Fitting a nanobody to ribosomal protein uL10

A glutamate projects from a helix of the bacterial large ribosomal subunit protein uL10, a charged side chain among valine, alanine and leucine neighbors. This surface was the target for a nanobody of 112 residues, numbered here sequentially along the chain, as is the target. All structures and outcomes below were computed, and none was confirmed by experiment.

Target sequence: MPSEKILAQKQQLVTGLAEQLKASISGVLVDYTGISVEDDTKLRAELRAANVDYSVKKNSIIGRAAEAAGLTGLDDVLKGATALATSTEDLVAPAKILAKFAETHPNFKIKAGFIEGKAATGVEVEALAKLPPKEVLVAKALGGLNAPISGFVMVLNANLRGLVVALNAIAEKQSA

Starting nanobody: EVQLVESGGGLVQAGGSLRLSCVASGIISDNTPMAWYRQPPGNERDWVATIILSLALYADSVKGRFTVSRDNAKNTLYLQMNSLEPEDTATYYCWDYDRAIWGQGTLVTVSS

This is the structural model for those sequences.
């Protein structure tokens, strides 16, 4: 019989994954069957460089976490070997990296995904990989920051977003 | 070869609505990603919305106001624009990701 401790541990895993899914703007579910250790290492390095979380998860944990996160429509693909890739910052990076990898690895299959809280089929995820890079979408979303940039600079600090703010300030000086 | 033709632009007052159409002259696959972009006067072309089968994505500036849809039987992409603001003034273009082609554009002018 599962102990009270084991049941609590499984619930913590579900709760933690549900929070991760809610915080993520995109995610992809893959079948990783037949991938060599060398290729898996290269894939994980590429995903890490794009700040994409990638891990093998039990299908029952994914299913419960998705339900808790309000993601319906994933149940049909929660069979066999499943790995989950998520991003909190890039709509297309998980799809783009994994779809490119799948092109050269016939047993590696994109099963499904989600975008901004909506489930997506494997076909939709592969089509998503054709979208412009995240930098174009993020730059357009931050484009409203070009005018009165000085106060906004005080709030944004050290990282890629700080560089975007500095570039906008330079552009504002040139246009003025 | 396939061509994209936008229509439905015009002059509208702030708070008004327009529906843009983009008709393809040839067959477009149902799962072909399609998008709307816009080019404000004197500015670069900005992404507005993308549709992939049933999945619709929007720029933050238009979320809740614009709706992208498609009618595959008519090879037509739509953009329903509600609660229009003067900042929405632009030439609107449709884009086919697979063929990497643009339409000719349709001008939308939103007056105060």
């Amino acid at each position: 019989m599962p102990s009270e401790k084991i049941l609590a541990q499984k619930q913590q895993l579900v709760t933690g994954l549900a929070e991760q899914l809610k915080a993520s703007i995109s995610g992809v579910l893959v079948d990783y069957t037949g991938i060599s250790v060398e290729d898996d290492t290269k894939l994980r390095a590429e995903l890490r460089a794009a700040n994409v979380d990638y891990s093998v998860k039990k299908n029952s944990i994914i299913g419960r976490a998705a339900e808790a996160a309000g993601l319906t429509g994933l149940d049909d693909v929660l069979k066999g070997a499943t790995a989950l890739a998520t991003s909190t910052e890039d709509l297309v990076a998980p799809a783009k990296i994994l779809a490119k990898f799948a092109e050269t690895h016939p047993n590696f299959k994109i099963k499904a995904g989600f975008i901004e809280g909506k489930a997506a089929t494997g076909v939709e995820v592969e089509a998503l990989a054709k979208l412009p890079p995240k930098e174009v979408l993020v730059a357009k979303a931050l484009g409203g920051l070009n005018a009165p940039i000085s106060g906004f600079v005080m709030v944004l600090n050290a990282n890629l977003r700080g560089l975007v703010v500095a570039l906008n300030a330079i552009a504002e000086k040139q246009s003025a | 070869e396939v061509q994209l033709v936008e229509s439905g632009g015009g002059l509208v007052q702030a708070g008004g609505s327009l529906r843009l159409s983009c008709v393809a002259s040839g067959i477009i696959s149902d799962n072909t990603p399609m998008a709307w972009y816009r080019q404000p006067p004197g500015n670069e072309r900005d992404w507005v919305a993308t549709i992939i089968l049933s999945l619709a994505l929007y720029a933050d500036s238009v979320k809740g106001r614009f709706t992208v849809s498609r009618d595959n039987a008519k090879n037509t992409l739509y953009l329903q624009m509600n609660s229009l603001e003067p900042e929405d003034t632009a030439t609107y273009y449709c884009w086919d990701y697979d063929r990497a082609i643009w339409g000719q554009g349709t001008l939308v002018t939103v007056s105060s």

Each trial mutated the working design, the best nanobody up to that point, and was compared with it. Mutations always refer to the nanobody, whose binding loops are CDR1, CDR2 and CDR3.

The first trial combined Asn31 to Lys in CDR1, Ile52 to Lys in CDR2 and Tyr97 to Val in CDR3. For this set, the model expected binding to fall sharply. Asn31 had grazed the target's Val123 and Ala127, Ile52 had packed against Ala127 and Leu128, and Tyr97 had rested on Leu131 and Pro132. The variant found no reliable pose. Two charges had been brought to a nonpolar surface and a ring removed, so no one mutation could be blamed.

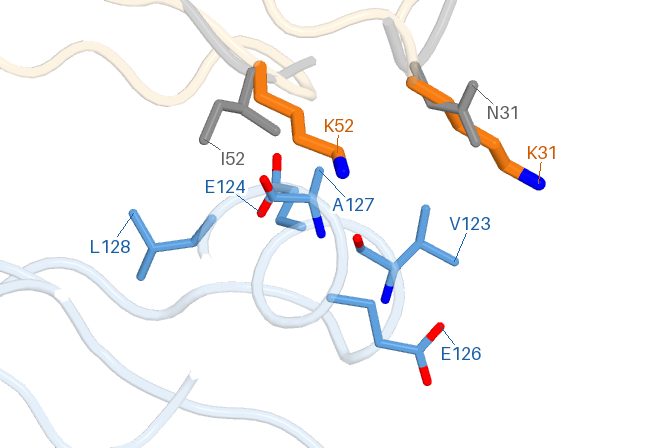
Ile52 to Lys and Asn31 to Lys near target Val123, Ala127 and Leu128, with old side chains gray, new ones orange and target residues blue. These views use one predicted model apiece and draw its polar contacts as dashes; the description keeps to bonds found in a majority of the models.

The second trial took Ile52 to Lys alone. What this did, in the prediction, was greatly reduce binding, again leaving no dependable pose. The target's Ala127 and Leu128 offer no partner for a charge, and lysine probably could not shed its water to lie where isoleucine had.

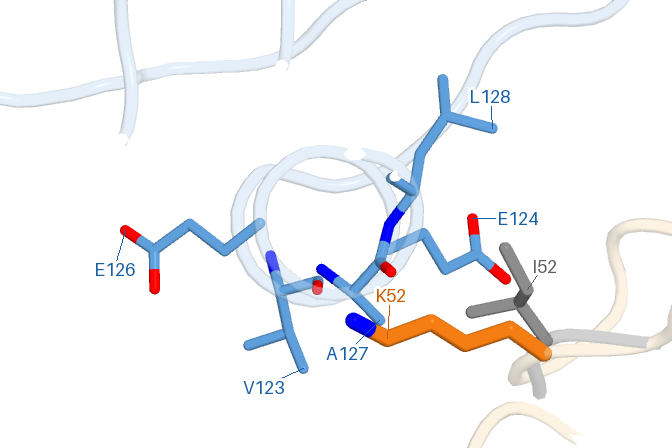
Ile52 to Lys beside target Ala127 and Leu128.

Incorporating Pro33 to Trp in CDR1 was predicted to reduce affinity. Proline had sat against the target's Ala127, whereas the tryptophan variant could not be placed with confidence. The large, rigid indole may have been too bulky to lie so close to the helix.

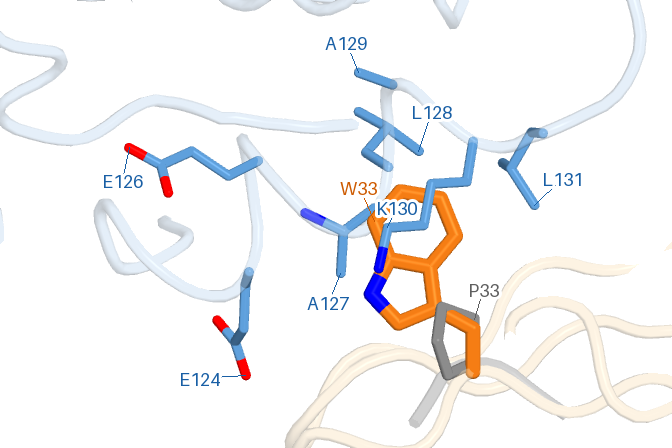
Pro33 to Trp near target Ala127, Leu128 and Leu131.

For Tyr97 to Ser, the model expected binding to fall. The tyrosine ring had covered the target's Leu131 and Pro132, and without it the pose became uncertain. In this design, a small polar side chain presumably left that nonpolar patch uncovered.

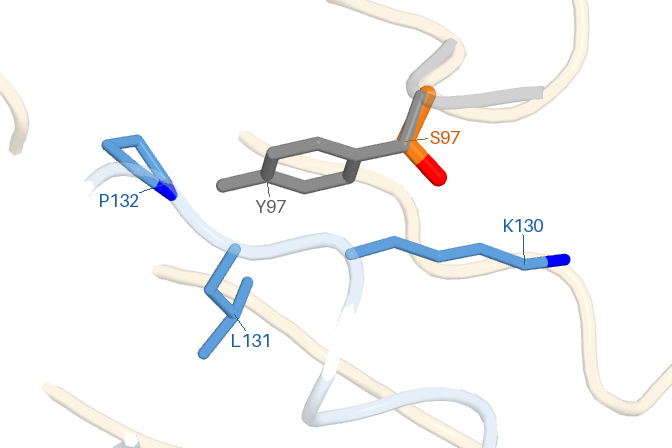
Tyr97 to Ser beside target Lys130, Leu131 and Pro132.

The next trial, Leu57 to Tyr in CDR2, lowered predicted binding. Leucine had packed against Ile115 on a strand of the target, and the variant had no well-defined pose. A flat ring tipped with a hydroxyl may have fitted this aliphatic contact less well.

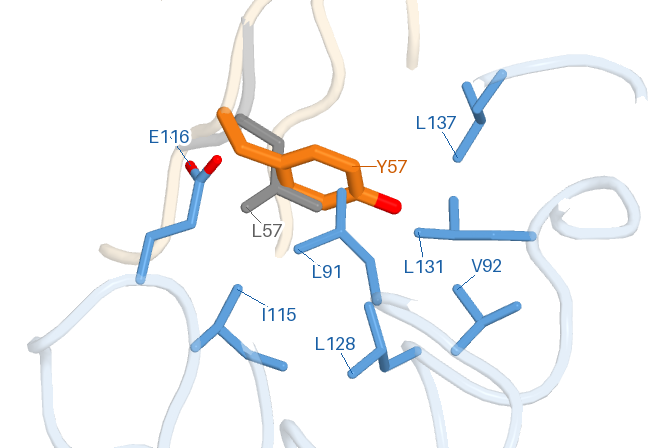
Leu57 to Tyr near target Leu91, Ile115 and Glu116.

Incorporating Ser54 to Pro in CDR2 was predicted to reduce affinity greatly. Serine had hydrogen bonded to the helix glutamate, the target's Glu124, through both backbone and side chain. Proline has neither an amide hydrogen nor a hydroxyl to donate, and it constrains the loop, which plausibly explained why no convincing complex emerged. The starting nanobody remained the working design.

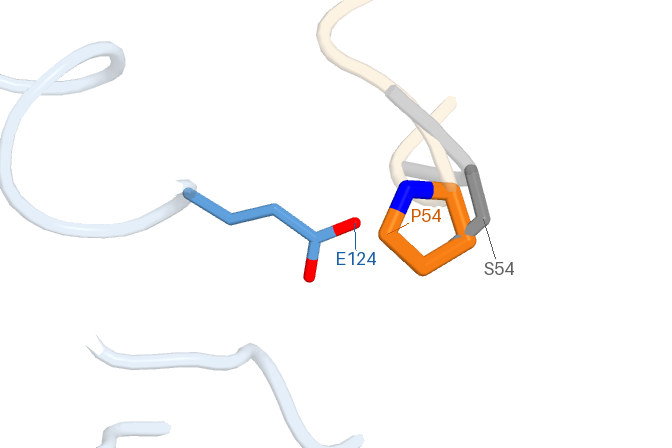
Ser54 to Pro beside target Glu124.

For Pro33 to Leu, Ile52 to Val and Tyr97 to Ser together, the model expected binding to rise, and this variant became the working design. Where proline had met only the target's Ala127, Leu33 also reached Leu128 and Leu131. The shorter Val52 kept Ala127 but gave up Leu128, and Ser97 lay against Lys130 instead of Leu131 and Pro132.

The nanobody also shifted. Its framework residue Tyr37 picked up the target's Pro132 and Leu137, and Arg45 met Leu137, while Trp47 left Leu137 and Asp46 lost its salt bridge to Lys140. Leu33 and Tyr37 seemed to take over the patch that Tyr97 had covered, which could explain why a serine unfavorable on its own was now acceptable. The gain belonged to the three mutations as a group.

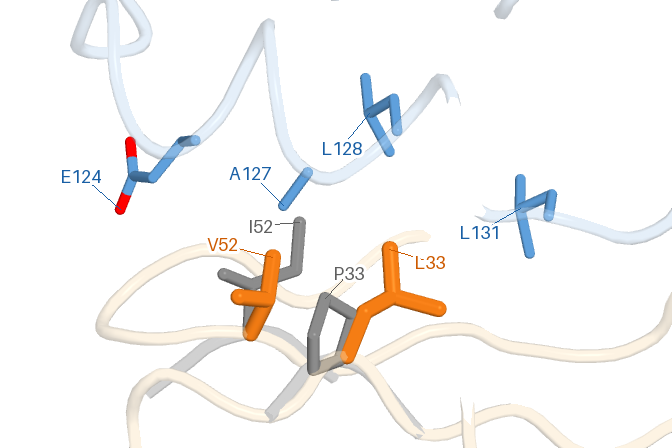
Ile52 to Val and Pro33 to Leu against target Ala127, Leu128 and Leu131.

What Leu55 to Ser in CDR2 did was sharply reduce predicted binding. In the shifted pose, Leu55 had packed against the target's Glu124 and Leu128, with a backbone hydrogen bond to Glu124. The serine variant gave no trustworthy pose. Since serine could in principle make the same backbone bond, the missing nonpolar bulk was the likelier cause.

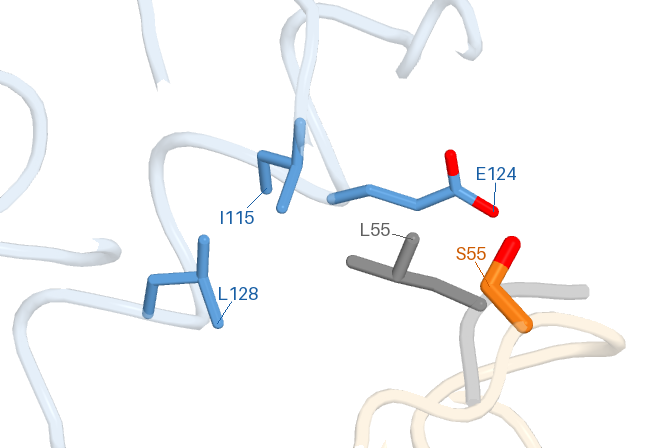
Leu55 to Ser near target Ile115, Glu124 and Leu128.

Incorporating Ser54 to Arg, Leu55 to Met and Leu57 to Asn was predicted to reduce affinity greatly, and the docking became uncertain. The set replaced the hydroxyl bonded to the target's Glu124, put a more flexible chain by Leu128 and set a polar amide against Ile115. Arginine can pair with glutamate, but any such benefit did not rescue this combination.

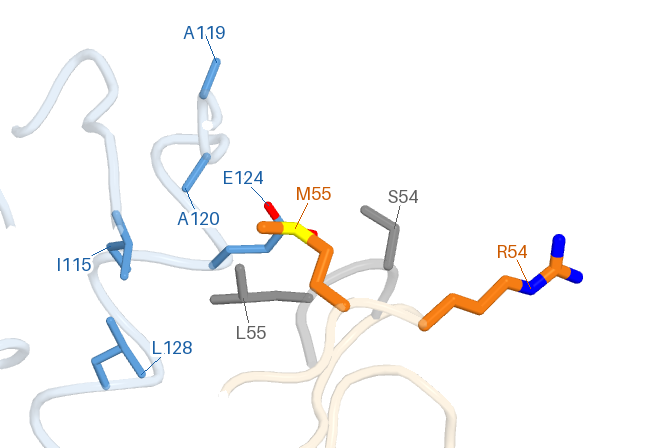
Leu55 to Met and Ser54 to Arg near target Ile115, Glu124 and Leu128.

For Leu33 to Ala, Ser54 to Glu and Ser97 to Tyr, the model expected binding to fall steeply. No credible pose remained. Alanine was probably too short to span the target's Ala127, Leu128 and Leu131, the new glutamate risked repulsion from Glu124, and a ring replaced the serine by Lys130. Any of these could have contributed.

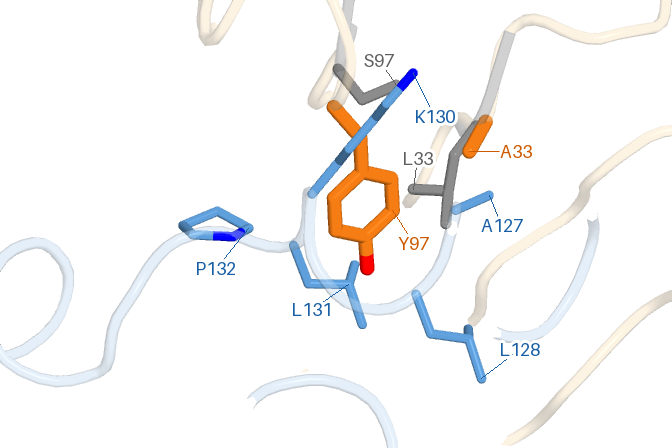
Ser97 to Tyr and Leu33 to Ala near target Ala127, Lys130, Leu131 and Pro132.

The following trial isolated Ser97 to Tyr, which greatly weakened predicted binding. Serine had fitted beside the target's Lys130, but the tyrosine variant could not be docked reliably. This was the very residue the starting design had preferred. With Leu33 and Tyr37 now on the target's Leu131 and Pro132, the ring may have had no room, a reminder that the value of a side chain depends on its neighbors.

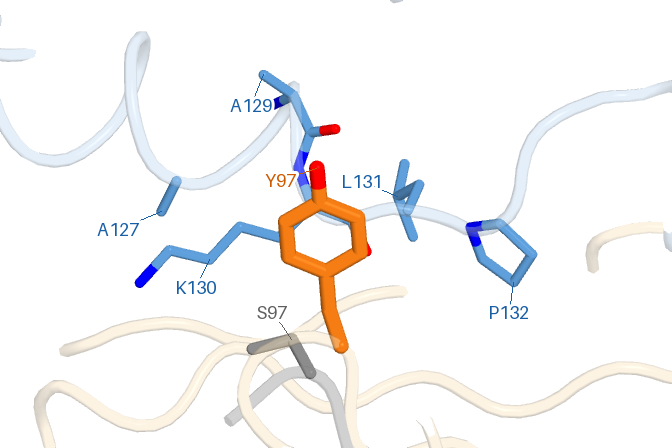
Ser97 to Tyr beside target Lys130, Leu131 and Pro132.

Incorporating Leu33 to Val, Leu57 to Val and, in CDR3, Trp95 to Tyr was predicted to cut affinity severely. Trp95 had packed on the target's Pro132 and hydrogen bonded to the backbone of Lys130. Tyrosine places its donor differently, and the valines had less reach toward the target's Leu131 and Ile115. The pose was left unresolved, perhaps because several contacts loosened at once.

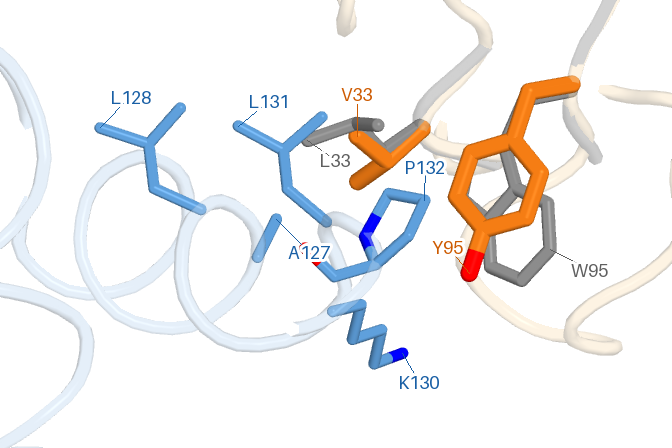
Leu33 to Val and Trp95 to Tyr near target Leu128, Lys130, Leu131 and Pro132.

For Leu53 to Gly in CDR2, with Ser54 to Arg and Ser97 to Tyr, the model expected binding to fall a long way. This variant docked in a different pose. Leu53 had packed on the target's Val123 and Glu124, whereas glycine only brushed Glu124, and Arg54 kept the backbone bond to Glu124 but lost the side-chain one. Tyr97 returned to Leu131 and Pro132, yet recovering that contact was evidently not enough.

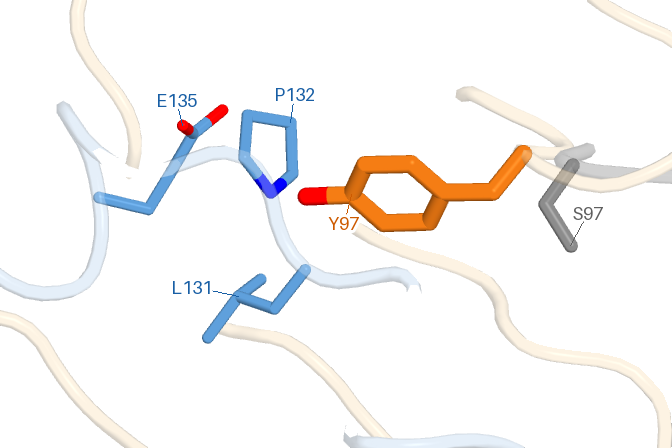
Ser97 to Tyr near target Leu131, Pro132 and Glu135.

Another trial joined Val52 to Asn, Leu57 to Asp and Trp95 to Phe. What these did was greatly reduce modelled binding, with no clear pose to inspect. Polar groups replaced the hydrocarbon against the target's Ala127 and Ile115, the aspartate may have been repelled by nearby Glu116, and phenylalanine could not hydrogen bond to the Lys130 backbone. Their separate costs were unknown.

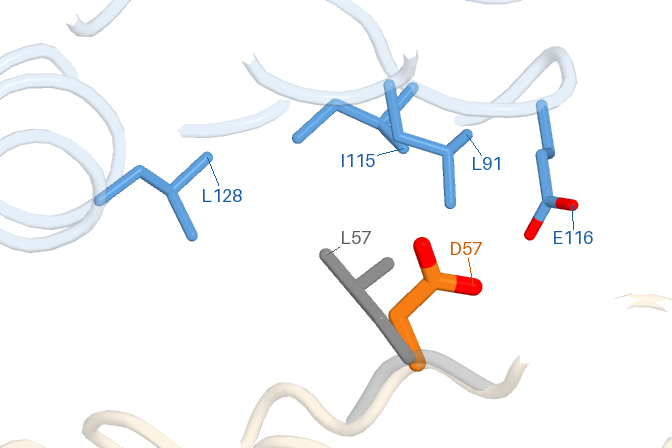
Leu57 to Asp near target Leu91, Ile115 and Glu116.

Incorporating Leu33 to Phe was predicted to reduce affinity greatly. Leucine had fitted against the target's Ala127, Leu128 and Leu131, and the variant lacked a settled pose. Together with the earlier tryptophan, this suggested that the space was poorly shaped for an aromatic ring. The design carrying Leu33, Val52 and Ser97 stayed in place.

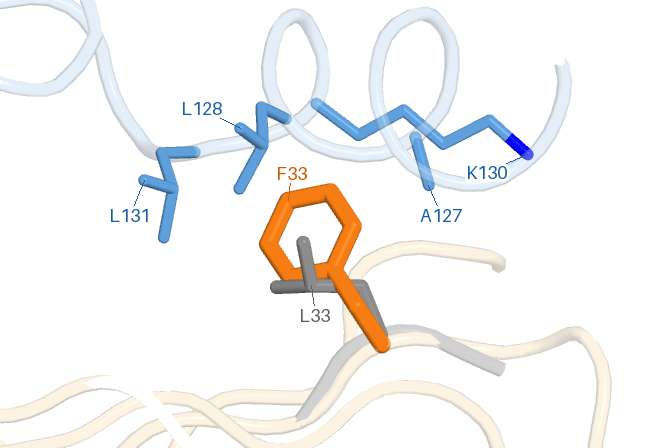
Leu33 to Phe beside target Ala127, Leu128 and Leu131.

For Leu55 to Phe, the model expected binding to rise, and the mutation joined the working design. Phenylalanine kept leucine's packing on the target's Glu124 and Leu128 and extended it to Ile115, Lys118 and Ala120, although this position's backbone bond to Glu124 disappeared. The ring apparently filled the space between helix and strands, consistent with the poor showing of serine here.

As the pose adjusted, the nanobody's Val52 reached the target's Leu128, and Ser54 added backbone and side-chain hydrogen bonds to Lys118. These gains seemed to outweigh Leu33 leaving Ala127 and Arg45 leaving Leu137 and Lys140.

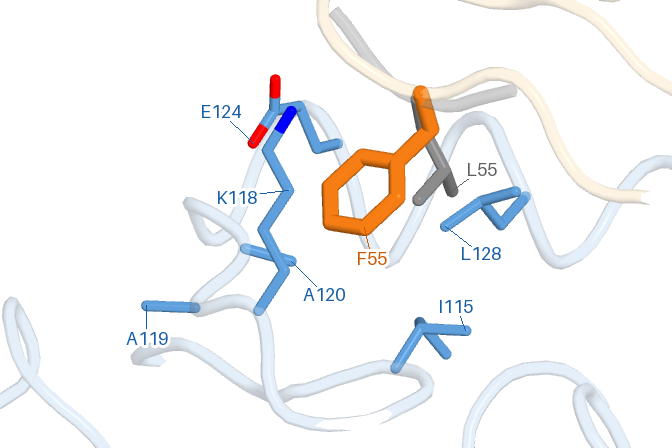
Leu55 to Phe among target Ile115, Lys118, Ala120, Glu124 and Leu128.

What Leu53 to Asn did was sharply reduce predicted binding. Asparagine traded leucine's packing on the target's Val123 and Glu124 for a hydrogen bond to Glu124, and the nanobody moved. Its Asn31 gained contact with the target's Val123, Leu33 with Ala127 and Val52 with Glu124. However, Trp47 left Leu91, Val52 left Leu128, and Ser54 lost its backbone bond to Lys118. An added hydrogen bond was apparently poor payment for the packing it displaced, and Leu53 was retained.

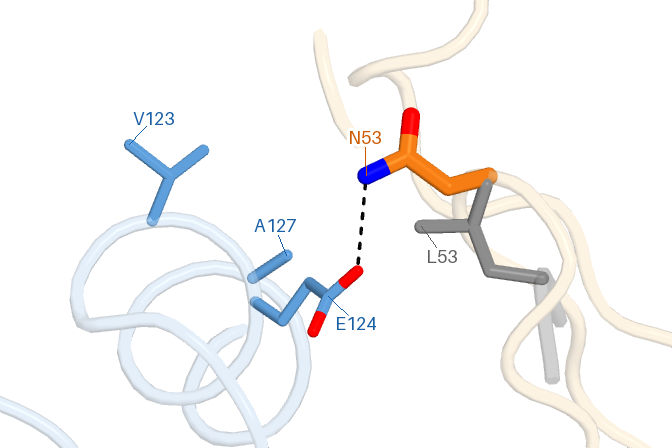
Leu53 to Asn beside target Val123, Glu124 and Ala127.

The best design overall therefore carried Pro33 to Leu, Ile52 to Val, Leu55 to Phe and Tyr97 to Ser. Its predicted binding was far better than that of the starting nanobody, although the model was only moderately confident of the interface.

Final nanobody: EVQLVESGGGLVQAGGSLRLSCVASGIISDNTLMAWYRQPPGNERDWVATIVLSFALYADSVKGRFTVSRDNAKNTLYLQMNSLEPEDTATYYCWDSDRAIWGQGTLVTVSS

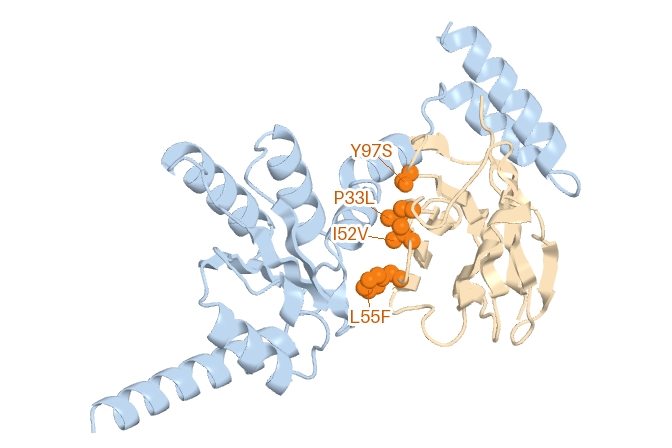
The whole final complex, with the target pale blue, the nanobody pale orange and side chains that differ from the start shown as orange spheres.

For this target, the predictions favored a largely nonpolar CDR2 built around one small hydrogen-bonding residue, Ser54, which engaged the target's Glu124 and Lys118. Around it they favored leucine at nanobody position 53 against Val123, a branched aliphatic residue at 52 against Ala127 and Leu128, phenylalanine at 55 between helix and strands, and leucine at 57 against Ile115. Leucine at 33 covered the target's Leu128 and Leu131, while the nanobody's Tyr37, Trp47, Trp95 and Trp102 supplied aromatic packing across Leu91, Leu131, Pro132 and Leu137. At the edge, its Lys63 formed a salt bridge with the target's Glu116.

The predictions disfavored lysine at 52, proline at 54, small polar residues at 53 or 55, and the aromatic rings tried at 33 and 57. Once Leu33 and Val52 were in place, they also favored keeping position 97 small, with serine rather than tyrosine beside the target's Lys130.